Binder replacements against the flagellar and swarming motility protein

The minibinder in this review covered a surface of strands and adjoining loops on the flagellar and swarming motility protein, where aromatic and aliphatic side chains lay beside several charged ones. All structures and outcomes here were computed by structure prediction, and none was measured in an assay.

Target sequence: MFIELTSRSNGRKIKVSKHAIGYMKDVGILEWKQEGLFKRGNWVEDKKDRFTKLNIFGQIVYVNETVEEIEKLIEGD

Starting binder sequence: SKSRIKKAMNKIINTIVKKAKKAGKSESAVKKLKDYLKSMAKKGIKHAGFDDDEDDDMDELVRNIVKRFAKTAAQLLAVLLAQ

Predicted complex (target, then binder):
């Protein structure tokens, strides 16, 4: 049973067996945010541009769909 | 993989510090930059280090934070050199 996902690296569709997914993790690009030059700063994940890290048979793939969206696809819709 | 991230970030720090020294910046200015970059790298390693990783030594997300660190470090150097 396969679901269709969108590769983050190239925007192309990929078909993934739901049984091949080892784990899923919600991720975002980290950016350094500081209060001023050489002032307090932290790494902050982008809150809007979220995507999913998938482990597929031990290979890491990034897809545009959220974990929630993937879970809905796995459920059969 | 924490060890590899730390090594990569330290290499970047050393390169940036070397360039600041070569440009004639004071020991005080160089130390301020170095300490800031070390703090930034330490926080970056903390963000990167919680994945249990039996895969490749550096995955795409880990490489992303190292790349963002390098870019940010270069921008800070450029600001320092413009002074």
């Amino acid at each position: 049973m396969f679901i269709e996902l969108t590769s983050r690296s190239n925007g192309r569709k990929i078909k993934v067996s739901k049984h091949a997914i080892g784990y899923m993790k919600d991720v975002g690009i980290l950016e350094w945010k500081q209060e001023g030059l050489f002032k307090r700063g932290n790494w902050v994940e982008d809150k809007k541009d979220r995507f999913t890290k998938l482990n597929i048979f031990g290979q890491i793939v990034y897809v545009n769909e959220t974990v929630e969206e993937i879970e809905k696809l796995i459920e059969g819709d | 993989s924490k060890s590899r991230i730390k090594k990569a970030m330290n290499k970047i720090i050393n390169t940036i510090v070397k360039k600041a020294k070569k440009a004639g910046k004071s020991e005080s200015a160089v130390k301020k930059l170095k300490d800031y970059l070390k703090s930034m790298a330490k926080k970056g390693i903390k963000h990167a280090g919680f994945d249990d990783d039996e895969d490749d030594d550096m995955d795409e997300l880990v490489r992303n934070i190292v790349k963002r660190f390098a870019k940010t470090a270069a921008q800070l150097l450029a600001v320092l050199l413009a002074q």

The 83-residue binder met this surface with its second and third helices and the loop between them. Helix 2 lay along the target's Phe38, Trp32 and Trp43, while helix 3 ran from the target's Tyr62 past both tryptophans to its Leu37. Every replacement was made in the binder, on the best design so far.

Trial 1. With Lys32 to Val and Met40 to Ile, both in helix 2, the predicted binding looked neither better nor worse than at the start. Val32 rested on the target's Phe38 as lysine had, and Ile40 kept methionine's contacts with the target's Trp32 and Trp43. Branched hydrocarbon side chains apparently served equally well on these rings. The starting design was retained.

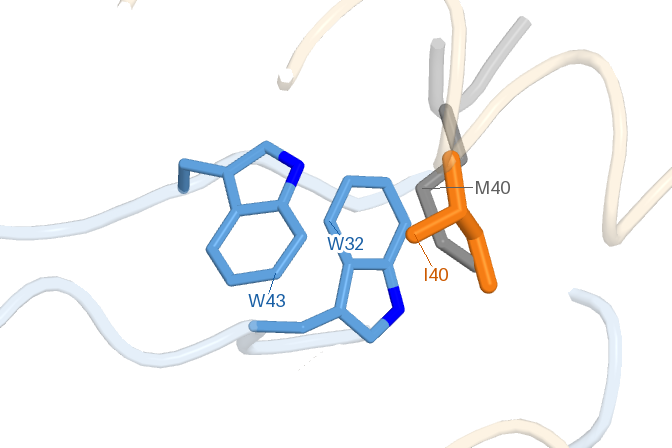
Met40 to Ile beside the target's Trp32 and Trp43, with the old side chain gray, the new one orange and target residues blue. Dashes in these pictures mark polar contacts in a single prediction; the text counts only contacts that most of the models share.

Trial 2. The variant with Tyr36 to Asn in helix 2 and Thr72 to Met in helix 3 was expected to bind far less avidly than the starting design. It could not be placed reliably on the target. Tyr36 had nestled among the target's Trp32, Phe38 and Lys39, hydrogen bonding to Trp32, Gln34 and the Lys39 backbone; Thr72 had also touched that tryptophan. Asparagine lacks tyrosine's ring and reach, though either replacement could have contributed.

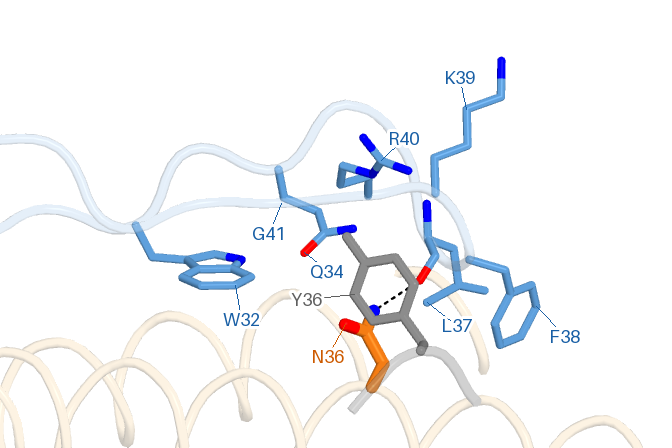
Tyr36 to Asn, with the target's Trp32, Gln34, Phe38 and Lys39.

Trial 3. With Lys32 to Met and Glu60 to Trp, predicted affinity came out ahead of the starting design. Met32 stayed on the target's Phe38. In helix 3, Glu60 had touched only the target's Tyr62, whereas the broad tryptophan ring also reached its Arg8, Ser9, Ile29 and Phe51. The binder's Asp53 gained a hydrogen bond to the target's Tyr23. Wider burial was a plausible explanation, although the replacements were not tested apart. Both were carried forward.

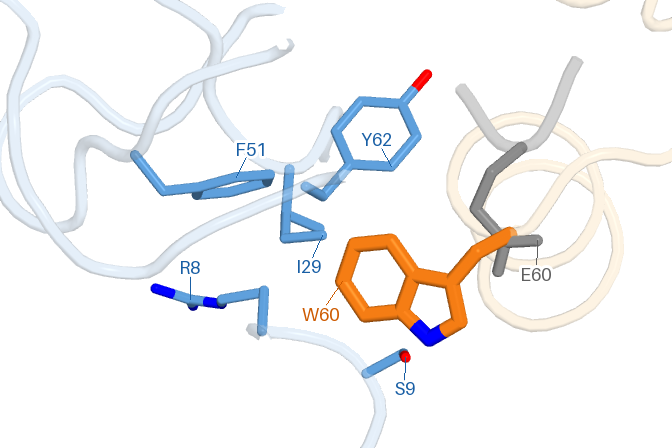
Glu60 to Trp among the target's Arg8, Ser9, Ile29, Phe51 and Tyr62.

Trial 4. Following Trp60 to Pro and Arg68 to Gln, the modelled complex showed impaired binding relative to the best design so far. Proline kept only the target's Tyr62 from the patch tryptophan had covered. Further along helix 3, Gln68 still touched the target's Trp43 but gave up arginine's contact with Ile29 and its salt bridge to Glu31. Either loss might have mattered, and the pair was dropped.

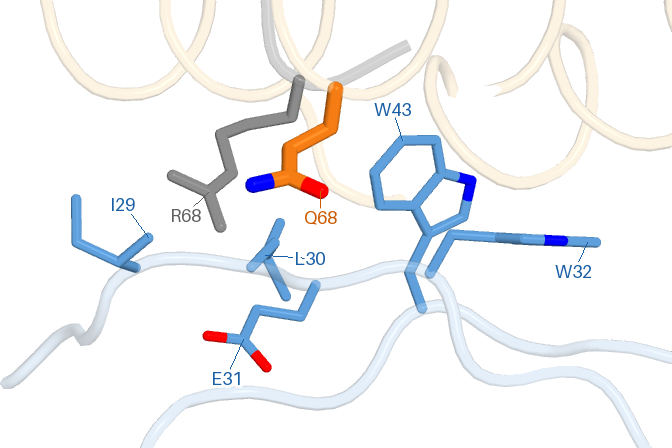
Arg68 to Gln near the target's Ile29, Glu31 and Trp43.

Trial 5. With Gly44 to Ala and Trp60 to Pro, computed affinity seemed lower than that of the best design so far. Alanine added a methyl group against the target's Trp43, which glycine in helix 2 had only grazed. Pro60 again reached just the target's Tyr62. Two setbacks now shared the removal of Trp60, suggesting that its coverage mattered.

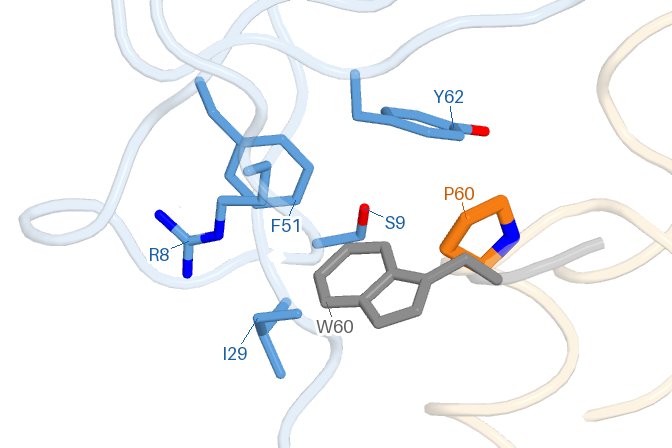
Trp60 to Pro, with the target's Arg8, Ser9, Ile29, Phe51 and Tyr62.

Trial 6. If Met32 to Phe and His47 to Val were introduced, binding was predicted to stay about the same. Phe32 took over the contact with the target's Phe38. Val47, in helix 2, still lay against the target's Leu30 and Trp43, without histidine's hydrogen bond to the Trp43 backbone. That bond therefore appeared dispensable. Neither replacement was kept.

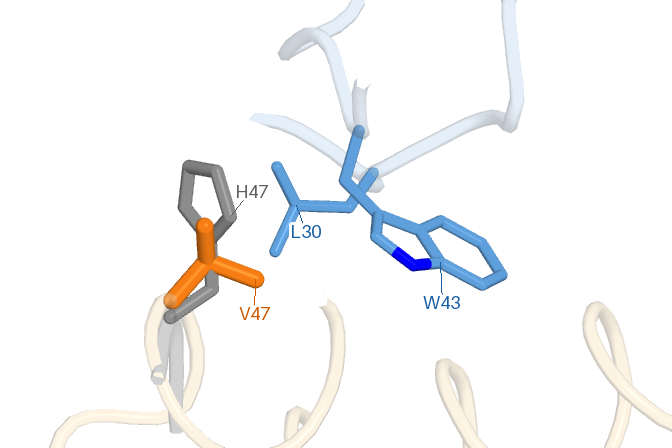
His47 to Val beside the target's Leu30 and Trp43.

Trial 7. With Met40 to Glu and Leu61 to Asp, the model looked like a far worse binder than the best design so far. No dependable bound arrangement emerged. Met40 had lain on the target's Trp32 and Trp43, and Leu61, in helix 3, on its Val27, Phe51 and Tyr62. Burying a carboxylate costs it its surrounding water, which probably made one or both sites unfavorable.

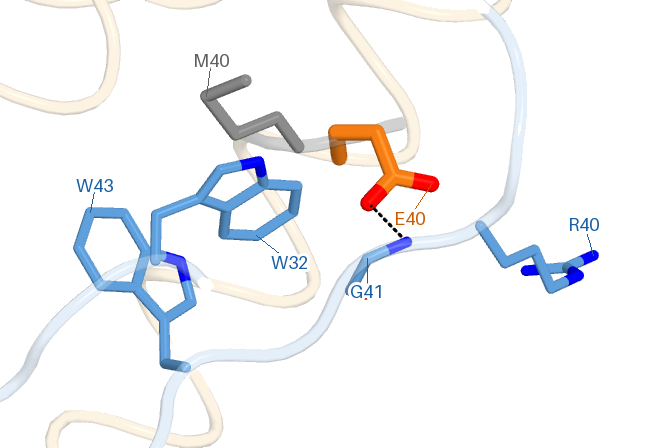
Met40 to Glu, with the target's Trp32, Arg40, Gly41 and Trp43.

Trial 8. The variant combining Met32 to Lys, Trp60 to Pro, Thr72 to Pro and Val79 to Pro was predicted to bind far less avidly. Lys32, Pro72 and Pro79 still touched the target's Phe38, Trp32 and Leu37 respectively, but Pro60 retained only Tyr62. The binder's Tyr36 also lost its hydrogen bond to the target's Trp32. Proline cannot donate a backbone hydrogen bond, so strain in helix 3 may have compounded the lost coverage.

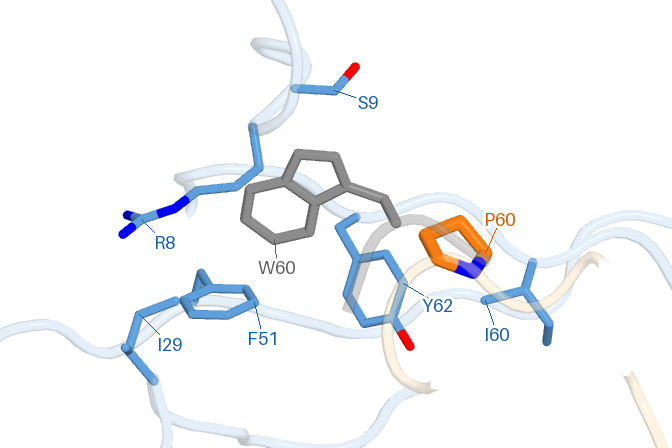
Trp60 to Pro, with the target's Arg8, Ser9, Ile29, Phe51, Ile60 and Tyr62.

Trial 9. With Leu61 to Tyr and Asn64 to Ile, both in helix 3, predicted affinity came out even with the best design so far. Tyr61 stayed on the target's Phe51 and Tyr62, trading contact with Val27 for a hydrogen bond to the Gly28 backbone. Ile64 touched the target's Ile29 as asparagine had. Gains and losses may have balanced, and the pair was set aside.

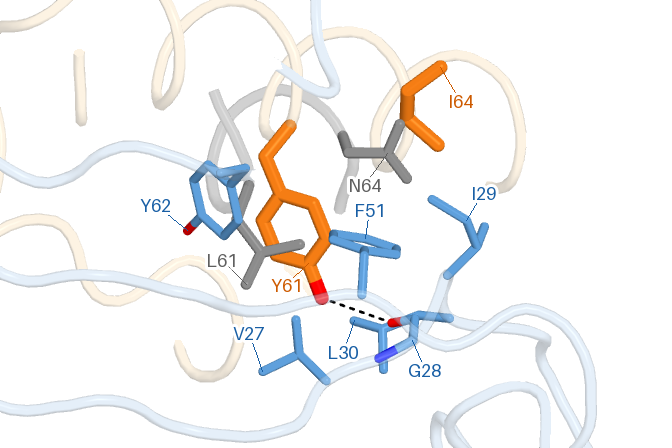
Leu61 to Tyr and Asn64 to Ile near the target's Val27, Gly28, Ile29, Phe51 and Tyr62.

Trial 10. Following Gly44 to Val and Thr72 to Val, the modelled complex showed essentially unchanged binding. Val44 filled space against the target's Trp43, and Val72, similar in shape to threonine, remained on the target's Trp32. Neither the added packing nor the missing hydroxyl seemed to count for much, and neither replacement was adopted.

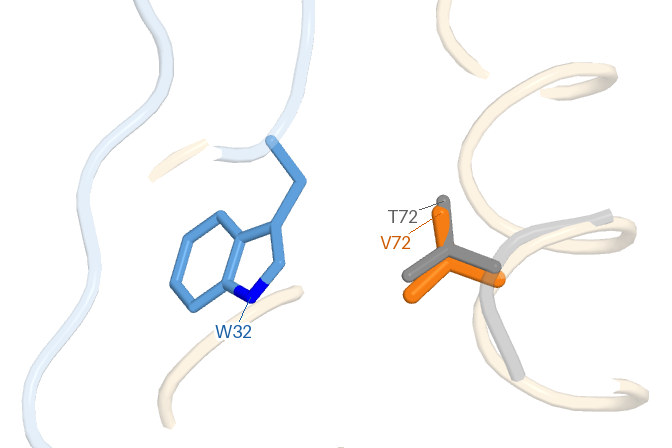
Thr72 to Val beside the target's Trp32.

Trial 11. With Leu33 to Glu, His47 to Tyr, Asp53 to Phe and Phe69 to Met, computed affinity appeared lower than that of the best design so far. Glu33 put a charge where leucine had met the target's Phe38, while Tyr47 stayed on its Leu30 and Trp43. In the binder's loop, Phe53 lost aspartate's bonds to the target's Tyr23 and Lys53. Met69 only brushed the target's Trp43, where phenylalanine had packed. No single cause could be picked out.

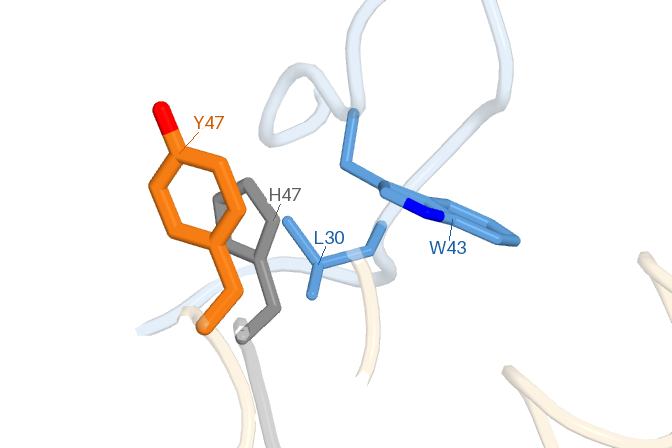
His47 to Tyr beside the target's Leu30 and Trp43.

Trial 12. If Met40 to Phe, Gly44 to Gln, His47 to Glu and Glu54 to Asp were introduced, binding was predicted to weaken sharply. The binder had no trustworthy position on the target. The replacements in helix 2 all faced the target's Trp43, whereas Glu54 in the loop had lacked any stable contact. Added bulk and charge around that tryptophan may have been too much together.

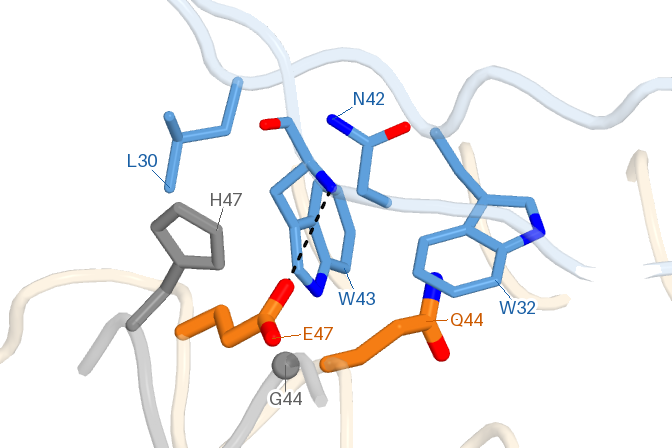
His47 to Glu and Gly44 to Gln, with the target's Leu30, Trp32, Asn42 and Trp43.

Trial 13. With Tyr36 to Leu, Asp53 to Leu, Asn64 to Ser and Leu76 to Glu, the prediction looked far worse than for the best design so far. Placement was too uncertain to read new contacts. Leucine could not reproduce the hydrogen bonds of Tyr36 or Asp53, serine shortened the side chain facing the target's Ile29, and Glu76 brought charge to a helix 3 position that had touched its Phe38. Any of these could have contributed.

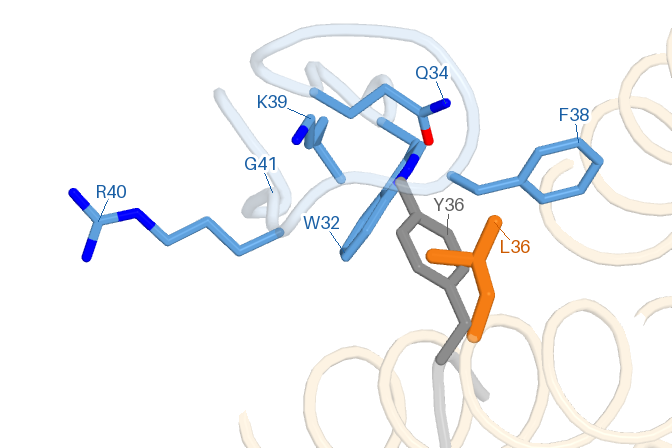
Tyr36 to Leu, with the target's Trp32, Gln34, Phe38 and Lys39.

Trial 14. The variant with Tyr36 to Phe and Leu61 to Arg was expected to bind far less avidly. Phe36 kept the ring packing but, without a hydroxyl, made none of the hydrogen bonds to the target's Trp32, Gln34 and Lys39. Arg61 left the target's Val27 and Phe51, touching Leu30 and Tyr62 and forming a salt bridge with Glu45. Both the missing hydroxyl and the lost nonpolar packing were plausible causes.

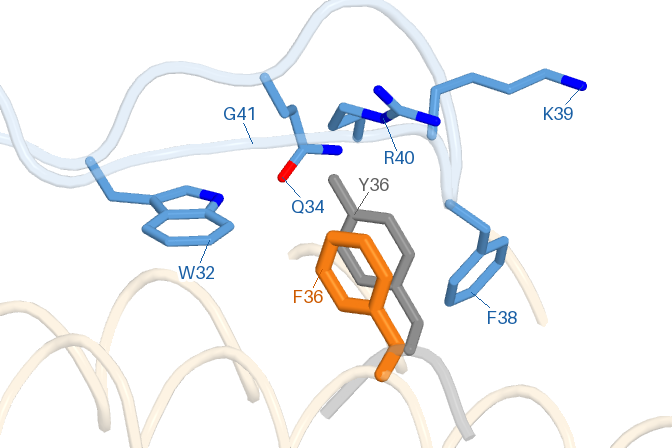
Tyr36 to Phe, with the target's Trp32, Gln34, Phe38 and Lys39.

Trial 15. With Asp51 to Glu and Arg68 to Ser, predicted affinity came out level with the best design so far. In the loop, Asp51 had paired with the target's Lys25 while lying near its like-charged Glu45; Glu51 paired with the target's Lys53 instead. Ser68 stayed on the target's Trp43 and hydrogen bonded to its Leu30 backbone, abandoning Ile29 and Glu31. Arginine's salt bridge thus seemed unnecessary. Neither replacement was kept.

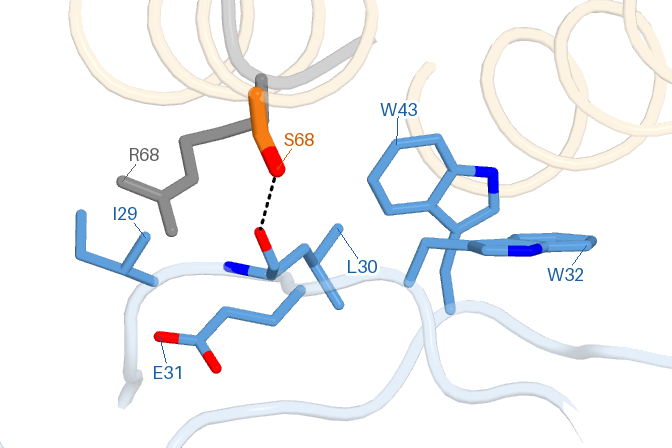
Arg68 to Ser near the target's Ile29, Leu30, Glu31 and Trp43.

Trial 16. Following Lys43 to His, His47 to Tyr, Trp60 to Ala and Leu61 to Trp, the modelled complex showed severely impaired binding. In helix 2, His43 lost lysine's hydrogen bond to the target's Gly41 backbone and scarcely reached its Trp32, while Tyr47 kept histidine's packing. Ala60 touched only the target's Ser9, and Trp61 exchanged the target's Val27 for Leu30. In this combination, a tryptophan one position along apparently could not substitute for Trp60.

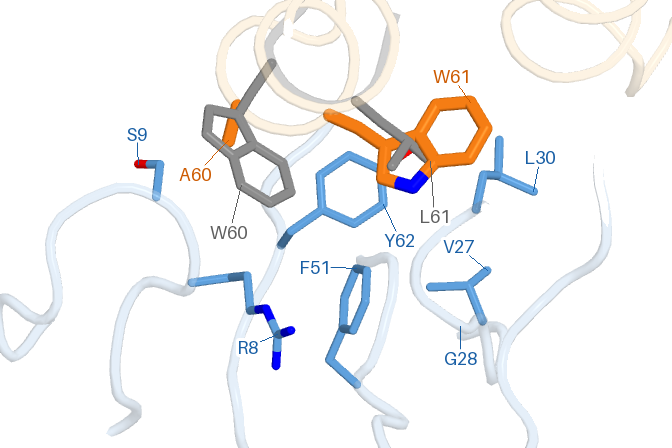
Leu61 to Trp and Trp60 to Ala near the target's Arg8, Ser9, Val27, Leu30, Phe51 and Tyr62.

Trial 17. With Gly49 to Asp and Asn64 to Met, computed affinity appeared higher than that of the best design so far. Gly49 in the loop had made no lasting contact, but aspartate formed salt bridges with the target's Lys25 and Lys53. Met64 offered the target's Ile29 a flexible, nonpolar partner in place of an amide. Both changes suited their surroundings, and their shares could not be separated. Both were carried forward.

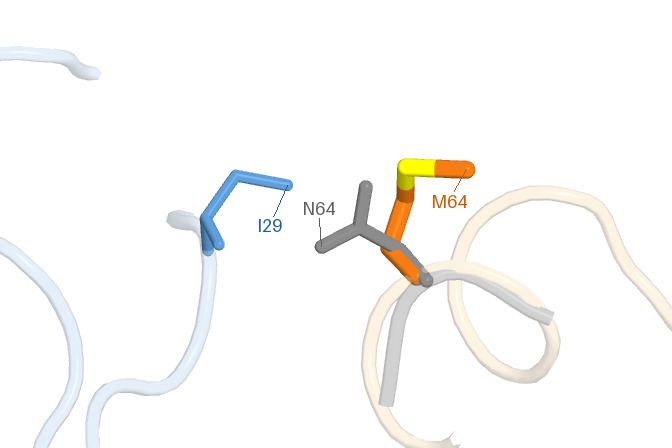
Asn64 to Met beside the target's Ile29.

Trial 18. If Trp60 to Pro and Arg68 to Gln were introduced into this newer design, binding was predicted to weaken greatly. Pro60 touched the target's Ser9 and Tyr62 but not Arg8, Ile29 or Phe51. Gln68 held the target's Ile29 and Trp43 and bonded to its Leu30 backbone, without the Glu31 salt bridge. The binder's Asp49 also parted from the target's Lys53. The newer replacements did not appear to protect against this pair.

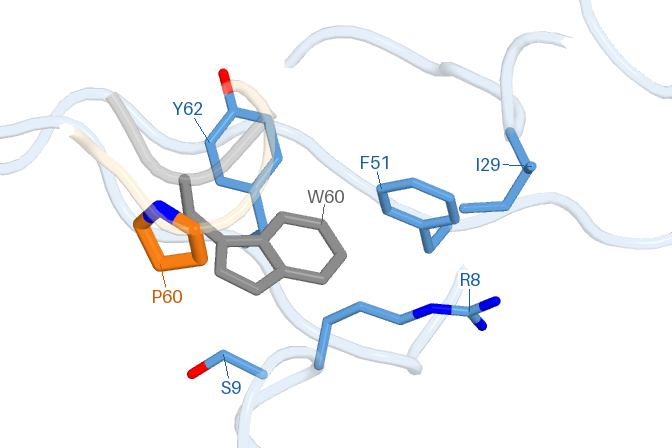
Trp60 to Pro, with the target's Arg8, Ser9, Ile29, Phe51 and Tyr62.

Trial 19. With Lys43 to Glu, Glu54 to Asn, Arg68 to Gln and Val79 to Gln, the model looked like a better binder than the best design so far. Glu43 gave up the target's Trp32 and Gly41, Asn54 made no stable contact, Gln68 lost the salt bridge to the target's Glu31, and Gln79 stayed on its Leu37. These contacts did not explain the gain. A shift in the loop might have, since the binder's Asp52 newly engaged the target's Tyr23, Lys53 and Ile60. All four replacements were carried forward.

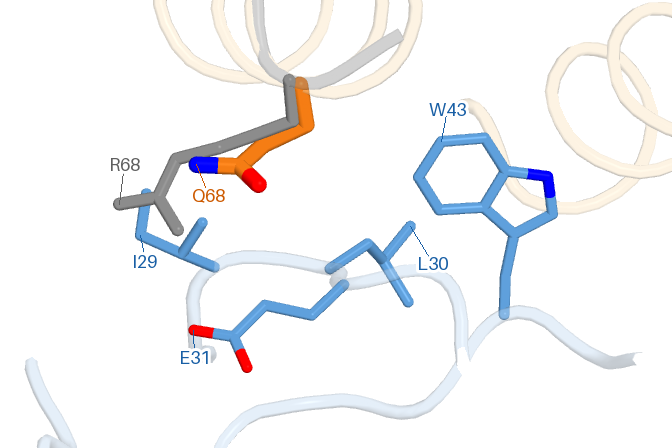
Arg68 to Gln near the target's Ile29, Leu30, Glu31 and Trp43.

The design from trial 19 was the best overall, with a confidently modelled interface and far better predicted binding than the start. It carried Lys32 to Met, Lys43 to Glu, Gly49 to Asp, Glu54 to Asn, Glu60 to Trp, Asn64 to Met, Arg68 to Gln and Val79 to Gln.

Final binder sequence: SKSRIKKAMNKIINTIVKKAKKAGKSESAVKMLKDYLKSMAKEGIKHADFDDDNDDDMDWLVRMIVKQFAKTAAQLLAQLLAQ

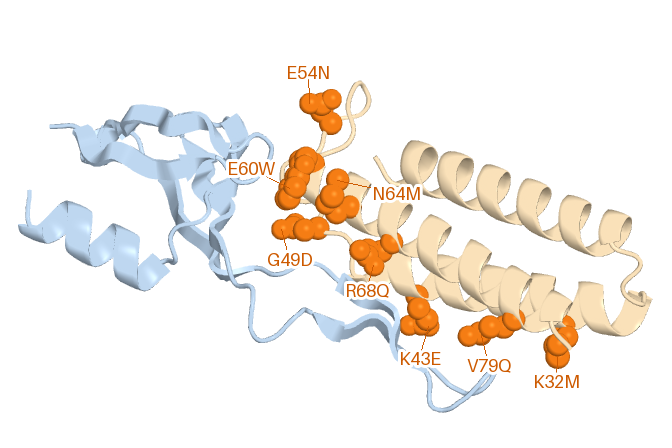
The final complex, with the target pale blue, the binder pale orange and side chains that differ from the start as orange spheres.

The predictions favored a binder with an aromatic side chain at each end of a largely nonpolar interface. The binder's Tyr36 supplied a ring and a hydroxyl to the target's Trp32, Gln34, Phe38 and Lys39, and its Trp60 spanned the target's Arg8, Ser9, Ile29, Phe51 and Tyr62. Every variant that replaced either fared worse, though always alongside other changes. Between them, the models favored methionine or isoleucine at binder position 40, leucine or tyrosine at 61, and histidine or valine at 47. Acidic loop residues, Asp49 and Asp52 in the final binder, complemented the target's Lys25 and Lys53. Binder positions 32, 64 and 68 accepted varied side chains, and a salt bridge to the target's Glu31 seemed optional. The combinations that the predictions disfavored shrank Trp60, removed the Tyr36 hydroxyl, placed proline in helix 3, or put charge at nonpolar binder positions such as 33, 40, 61 and 76.